# Mutating a minibinder against a DUF971 domain

The target, a DUF971 domain-containing protein from Ilumatobacter sp.: MTDPRGAVPQVVDIELDRASELRVSYDDGVVCTFPLLPLRLACPCATCRSRREADQLPYGGDSVTADGAELQGNWGISITWSDGHSTGIYPWTHLRSWWDSGLD

The starting design, an 81-residue minibinder: HQKFKIFPGFRKFMKKIRREILKAKSKKEIKRIAKKIYKEDVKNFRKQGGKMKYSKESEEMFVDFVMYNFEEVVEYVEKNN

Predicted starting complex, target first:
Amino acid sequence: MTDPRGAVPQVVDIELDRASELRVSYDDGVVCTFPLLPLRLACPCATCRSRREADQLPYGGDSVTADGAELQGNWGISITWSDGHSTGIYPWTHLRSWWDSGLD
Amino acid sequence: HQKFKIFPGFRKFMKKIRREILKAKSKKEIKRIAKKIYKEDVKNFRKQGGKMKYSKESEEMFVDFVMYNFEEVVEYVEKNN
Repeated sequence: MTDPRGAVPQVVDIELDRASELRVSYDDGVVCTFPLLPLRLACPCATCRSRREADQLPYGGDSVTADGAELQGNWGISITWSDGHSTGIYPWTHLRSWWDSGLD
Repeated sequence: HQKFKIFPGFRKFMKKIRREILKAKSKKEIKRIAKKIYKEDVKNFRKQGGKMKYSKESEEMFVDFVMYNFEEVVEYVEKNN
């Protein structure tokens, strides 16, 4: 039985700089900044996961911008990318775990 | 540059997921519960003014999210049933 001894951080602010980054602020005071190209390459949709599993890049360009983003219910965010890709949903817990592990 | 309207309740939503999937007697039932929760979340989010549409892909991504984030609960349910 999992006992929630620590609070799951609540997102309190989200800002998308369409040229550079997604910024997510959590109620524990942590601010996570995700540069757009790494974020695009980490897209969690099935197609992008399959490409990474096959040792292929999900996107081959040297840079990418965001046309926009939408909240997906209470659990994540989707981004419409300049290459036309829009199918991934990034859960808040996934983004936070990735930030906590150093984005490497 | 885009700013977003924040809808509070993520922490409460995660607690709800955990409590509901603990009622399951199998991994298959956990996935069924996750699909039900996804559909409710879409409806509730839209009622709050959010933009979200049902899609089979988004539902499957939510199921994956549940199975990953609550792996310990999935294991508990399987061990006790």

At the outset, the binder's short first strand paired with the target strand carrying D13, E15 and L16. Binder helices 1 and 2 met the stretch from target L71 to W75, with helix 1 also reaching V8 and Q10. Helix 3 lay against target C45, R49, W75 and the region from G88 to T93.

All structures and effects on binding here are a model's predictions, not measurements. Each trial was compared with the parent sequence, meaning the best design up to that point, and mutations always refer to the binder.

## Trial 1: R11K and N69V

Predicted binding was unchanged by R11K with N69V, and the parent sequence stayed. In helix 1, lysine kept the arginine's salt bridge to target D27 but traded a hydrogen bond to the V8 backbone for packing along V8 to Q10. In helix 3, valine gave up the asparagine's hydrogen bond to target T93. Binder R18 gained contacts with target P4 and R5, so gains may have offset losses.

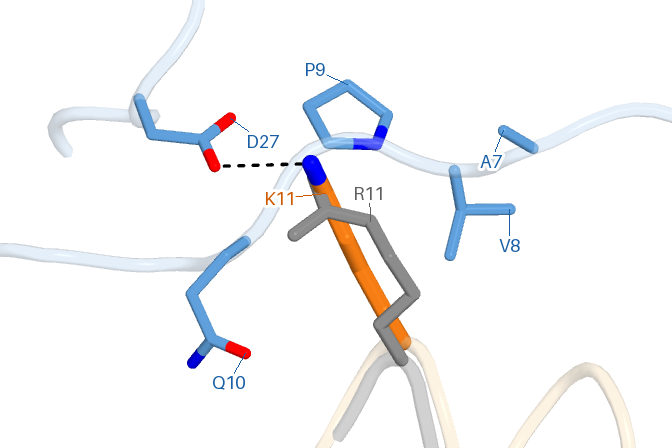
R11K near target V8, Q10 and D27, with the old side chain in gray, the new one in orange and target residues in blue. Dashes in these pictures mark polar contacts in a single prediction; only those that persist from model to model count as bonds in the text.

## Trial 2: K5T

K5T made no difference to predicted binding and was dropped. Lysine and threonine alike only grazed target L71 from this loop position, which suggests that the side chain contributed little.

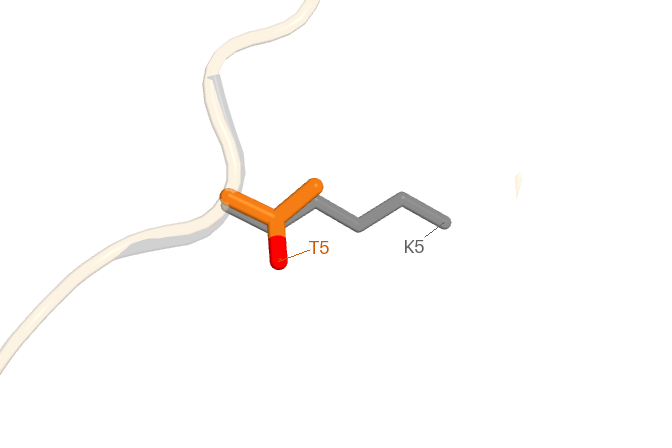
K5T, with no target residue close enough to be drawn.

## Trial 3: F45T

With F45T, the modelled interface was about as good as before, so the parent sequence remained. The phenylalanine in helix 2 had rested on target L71 and G73, whereas threonine just brushed G73. Binder D41 also lost its packing on G73 and its hydrogen bond to the N74 backbone. Despite its contacts, the ring appeared dispensable.

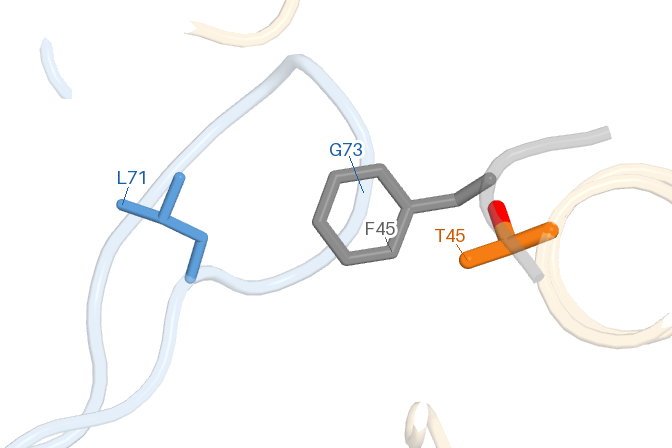
F45T beside target L71 and G73.

## Trial 4: H1K and L22I

H1K and L22I together left predicted binding unchanged, and neither was kept. At the binder's N-terminus, lysine replaced the histidine's hydrogen bond to target E15 with a salt bridge and also lay against D17. Position 22, in helix 1, had no lasting target contact either way. The new charge pair may have offered little because water competes well for exposed charges.

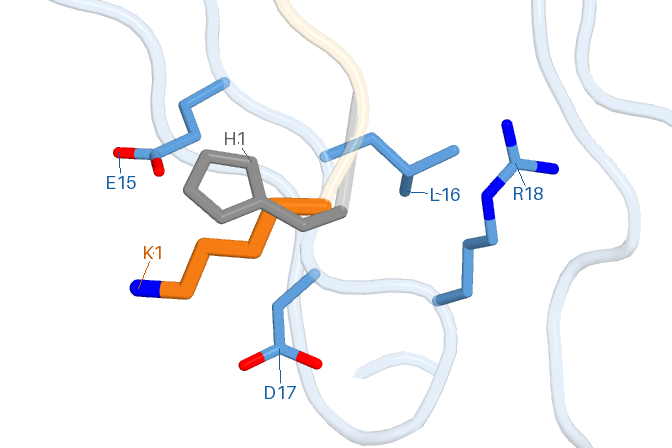
H1K beside target E15, L16 and D17.

## Trial 5: F4L and N69Q

The pair F4L and N69Q was predicted to improve binding and became the parent sequence. On the binder strand, phenylalanine had packed against target I14, L16, A69, L71 and I77. The smaller leucine retained I14, A69 and I77, and its backbone formed a hydrogen bond with that of I14. Glutamine at position 69 kept the hydrogen bond to target T93 and added packing there, while binder H1 and K3 lost their polar links to target E15.

Leucine may have let the strands sit closer, or glutamine may have reached T93 more comfortably, but the two effects could not be separated.

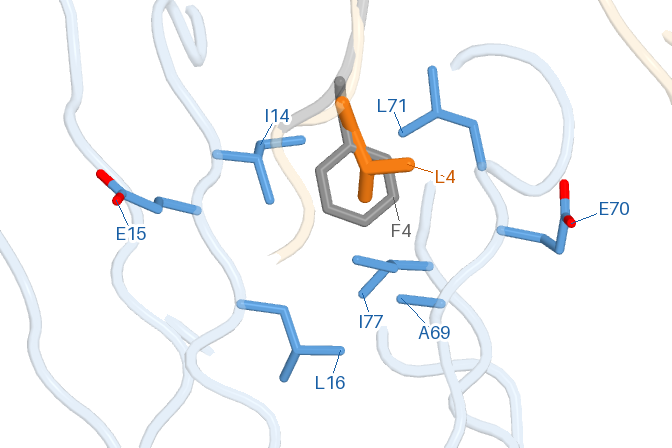
F4L among target I14, L16, A69, L71 and I77.

## Trial 6: E72A

E72A was expected neither to help nor to hurt, and was set aside. Neither side chain at this helix 4 position held a steady contact with the target, which probably explains why the charge was not missed.

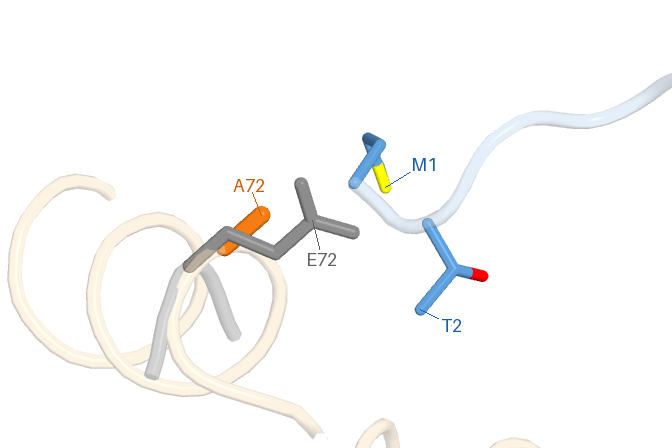
E72A with target M1 and T2.

## Trial 7: F45Y

Predicted binding was reduced by F45Y, so phenylalanine stayed. Tyrosine still lay on target G73 but no longer on L71, and binder D41 lost its hydrogen bond to the target N74 backbone. Threonine had caused similar losses without penalty in an earlier parent sequence, so these alone were an unconvincing explanation. The position may tolerate a smaller side chain more readily than a larger one.

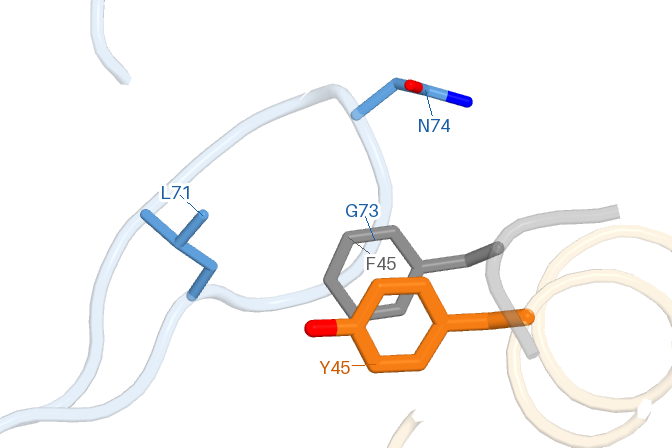
F45Y beside target L71, G73 and N74.

## Trial 8: K3L and F62A

Combining K3L with F62A was predicted to weaken binding greatly, and both were discarded. On the strand, leucine packed against target E15 in place of the lysine's salt bridge to D13. In helix 3, alanine still touched target W75, as phenylalanine had, but the surroundings shifted: binder F10 left W75, binder I17 and I37 met it, and binder F45 left target L71. Removing a large ring may have disturbed the packing around W75, although the lost salt bridge could also have contributed.

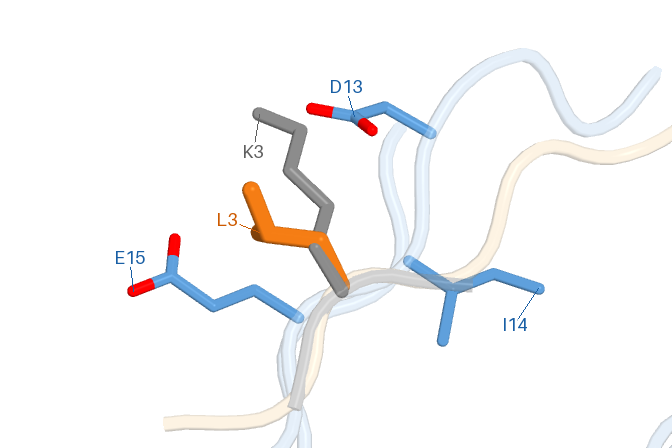
K3L beside target D13, I14 and E15.

## Trial 9: F7H

The modelled interface deteriorated with F7H, which was not kept. Phenylalanine in this binder loop had packed on target L71, while histidine only skimmed Q10, L71 and N74. A smaller, more polar ring was probably a poorer partner for the leucine.

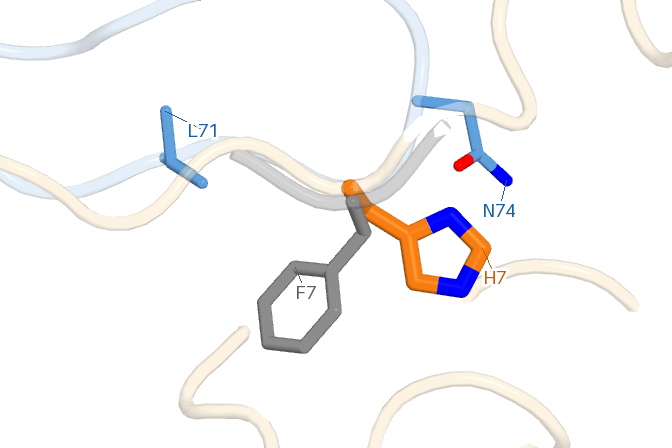
F7H near target L71 and N74.

## Trial 10: D41W and F45W

D41W with F45W was expected to hurt binding severely, and the parent sequence stood. In helix 2, the aspartate had hydrogen-bonded to both the side chain and backbone of target N74, and both original residues had packed on G73. With the tryptophans, the binder could not be placed reliably, so their contacts were unknown. Crowding against the target loop and loss of the hydrogen bonds were both plausible causes.

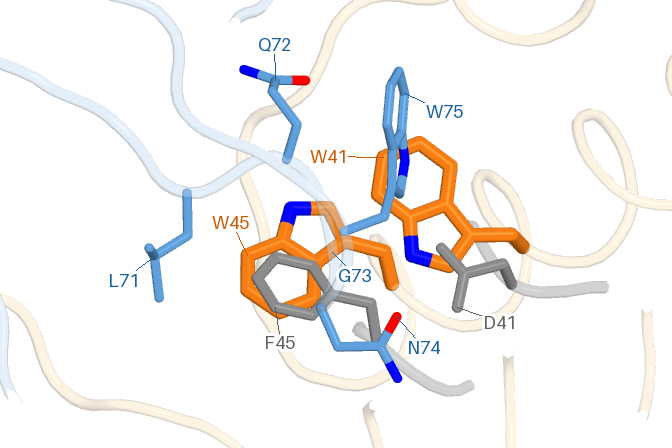
D41W and F45W with the target stretch from L71 to W75.

## Trial 11: R18E

Reversing a charge in helix 1 with R18E had no effect on predicted binding, and arginine was retained. It had made no stable target contact in this parent sequence, and glutamate came only marginally against target P4. The position seemed too peripheral for its charge to matter.

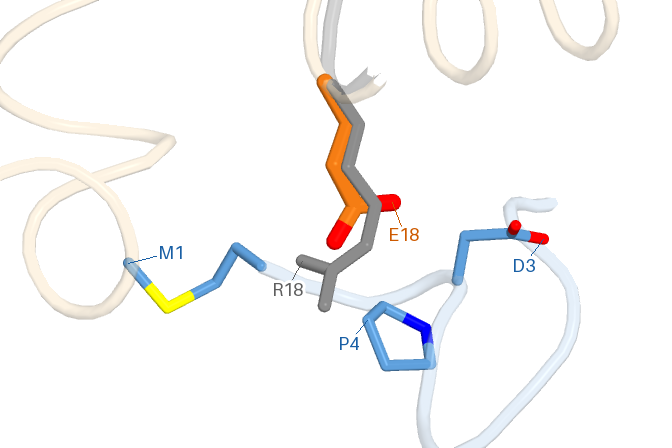
R18E near target D3 and P4.

## Trial 12: F45Y and Q48M

F45Y paired with Q48M was predicted to impair binding, so neither was carried forward. Tyrosine again kept target G73 and lost L71. Nearby in helix 2, glutamine had lightly touched target N74, and methionine found no regular partner. Since F45Y alone had also reduced predicted binding, it was the likelier cause.

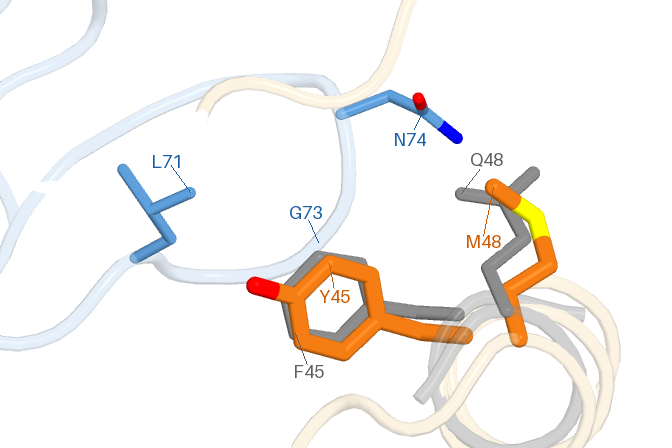
F45Y and Q48M with target L71, G73 and N74.

## Trial 13: H1N and M14Y

Predicted binding improved with H1N and M14Y, and both entered the parent sequence. The terminal histidine had packed on target E15 and D17; asparagine kept these contacts, added L16 and hydrogen-bonded to E15. In helix 1, methionine had packed on target V8, whereas tyrosine spanned V8 and T93. The backbone of binder G9 also gained a hydrogen bond to target Q10. A better-anchored terminus or a ring bridging two parts of the target could account for the gain, but neither mutation was tried alone.

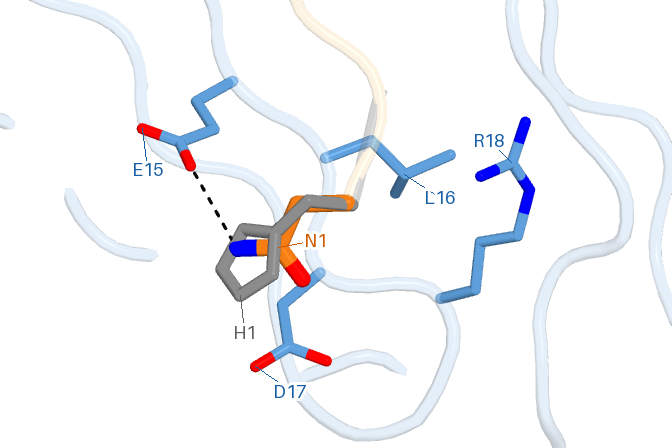
H1N beside target E15, L16 and D17.

## Trial 14: M61Q

M61Q was predicted to strengthen binding and was carried forward. The methionine in helix 3 had packed along target T87, G88 and I89. Glutamine packed on C45, G88 and I89 and formed hydrogen bonds to the backbone of T87 and I89, while binder E57 settled against target T87. An amide of similar length to methionine probably suited this loop because it could satisfy exposed backbone groups while still covering the surface.

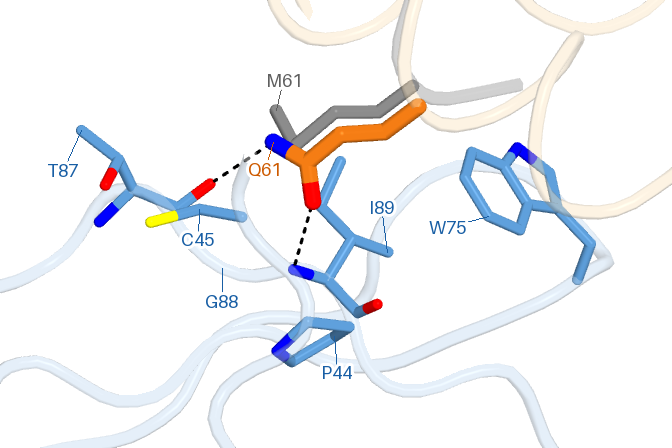
M61Q among target C45, T87, G88 and I89.

## Trial 15: R11I and Q69M

With R11I and Q69M, the modelled interface deteriorated sharply, and the pair was rejected. Isoleucine still touched target V8 but lost the arginine's hydrogen bond to its backbone and the salt bridge to D27. Methionine packed on target P4 and T93 without the glutamine's hydrogen bond. Binder F10 also lost its packing on target W75 and T93 and its backbone hydrogen bond to Q10.

Trial 1 had tolerated a nonpolar residue at position 69 while position 11 stayed positive. That hinted at the lost charge as a cause, without isolating it.

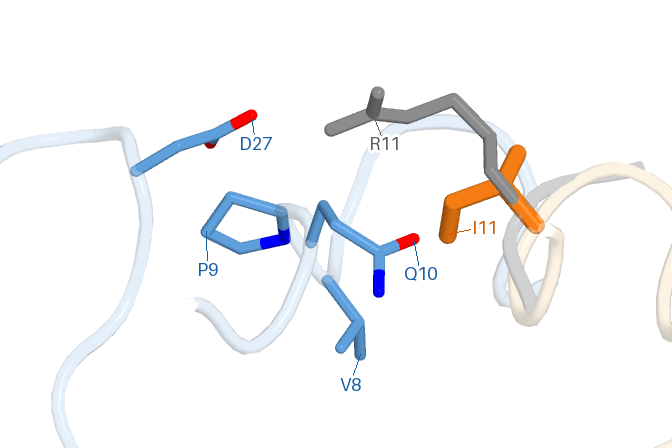
R11I near target V8, Q10 and D27.

## Trial 16: Q69D

On its own, Q69D improved predicted binding, giving a new parent sequence. Glutamine had packed against target T93 and hydrogen-bonded to it, while aspartate formed hydrogen bonds to both T93 and H94. A short carboxylate is a good acceptor, and engaging the neighboring histidine may have outweighed the lost packing, including that of binder F13 on target N74.

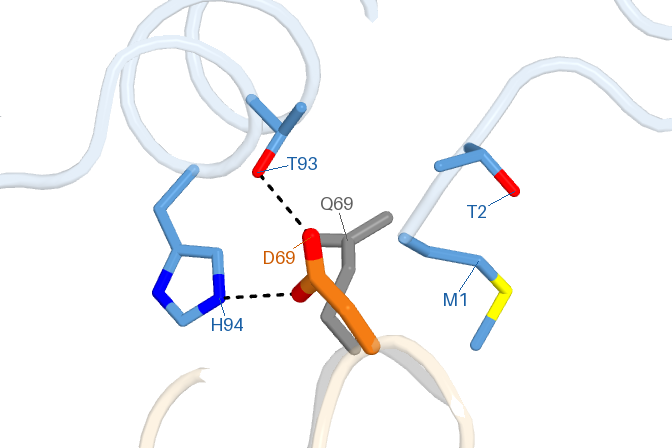
Q69D beside target T93 and H94.

## Trial 17: E57Y

E57Y was expected to hurt binding and was not adopted. The glutamate in helix 3 had rested on target T87, but tyrosine made no consistent target contact. Binder Q61 also left target C45, and binder D41 left G73. The bulky ring may have unsettled this part of the helix without adding a contact of its own.

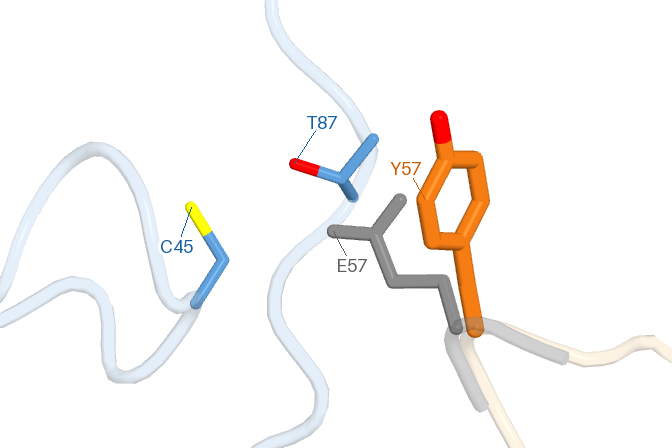
E57Y with target C45 and T87.

## Trial 18: K3I

Predicted binding stayed about the same with K3I, so lysine remained. Isoleucine kept the packing on target E15 and gave up the salt bridge to D13, but it also removed a positive charge close to target R23. These effects may have cancelled. The result pointed to F62A as the more likely source of the loss in trial 8, although the substitution and parent sequence differed.

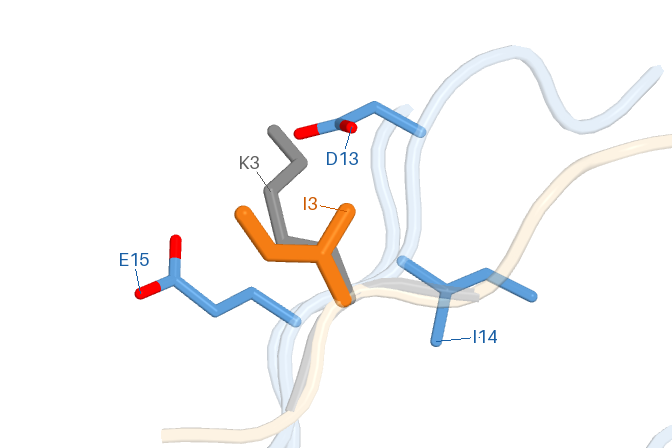
K3I beside target D13, I14 and E15.

## The resulting design

The best design came from trial 16 and differed from the start by H1N, F4L, M14Y, M61Q and N69D. Its predicted binding was greatly improved over the starting design, and its interface was modelled with confidence.

Its sequence: NQKLKIFPGFRKFYKKIRREILKAKSKKEIKRIAKKIYKEDVKNFRKQGGKMKYSKESEEQFVDFVMYDFEEVVEYVEKNN

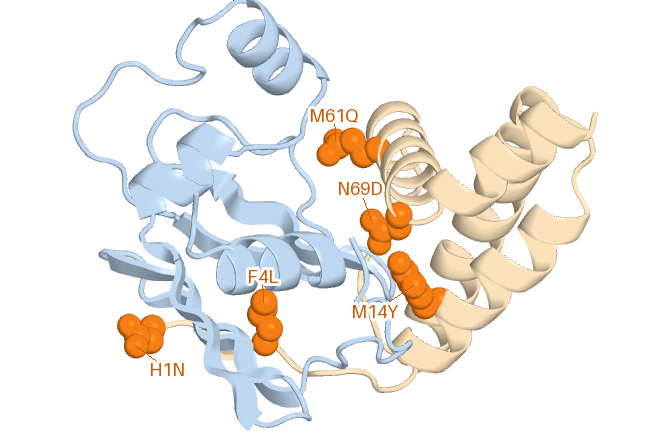
The whole final complex, with the target in pale blue, the binder in pale orange and the side chains that differ from the start as orange spheres.

## What this target wants from a binder

The predictions favor a short binder strand paired with the backbone of target I14 and L16, with a hydrophobic residue such as leucine at position 4 against target I14, A69 and I77. They also favor aromatic packing, with binder F7 on target L71 and binder F10, F13, F62 and F65 around target W75. Binder Y14 and N1 fitted well, but their support, like that for L4, came only from paired mutations.

The clearest predicted gains came from polar groups on helix 3: glutamine at position 61 for the backbone of target T87 and I89, and aspartate at position 69 for target T93 and H94. Also worth preserving are a positive residue at position 11 facing target D27, binder D41 against target N74 and binder E57 on target T87. Binder D64 formed a salt bridge with target R49 but was never varied.

The predictions disfavor histidine at position 7, tyrosine at 45 or 57, and added bulk against the target's G73–N74 loop. Alanine at 62 and nonpolar residues at both 11 and 69 are also best avoided, though that evidence came from pairs. The substitutions tried at binder positions 5, 18, 22 and 72, where there was little contact with the target, offered no predicted benefit.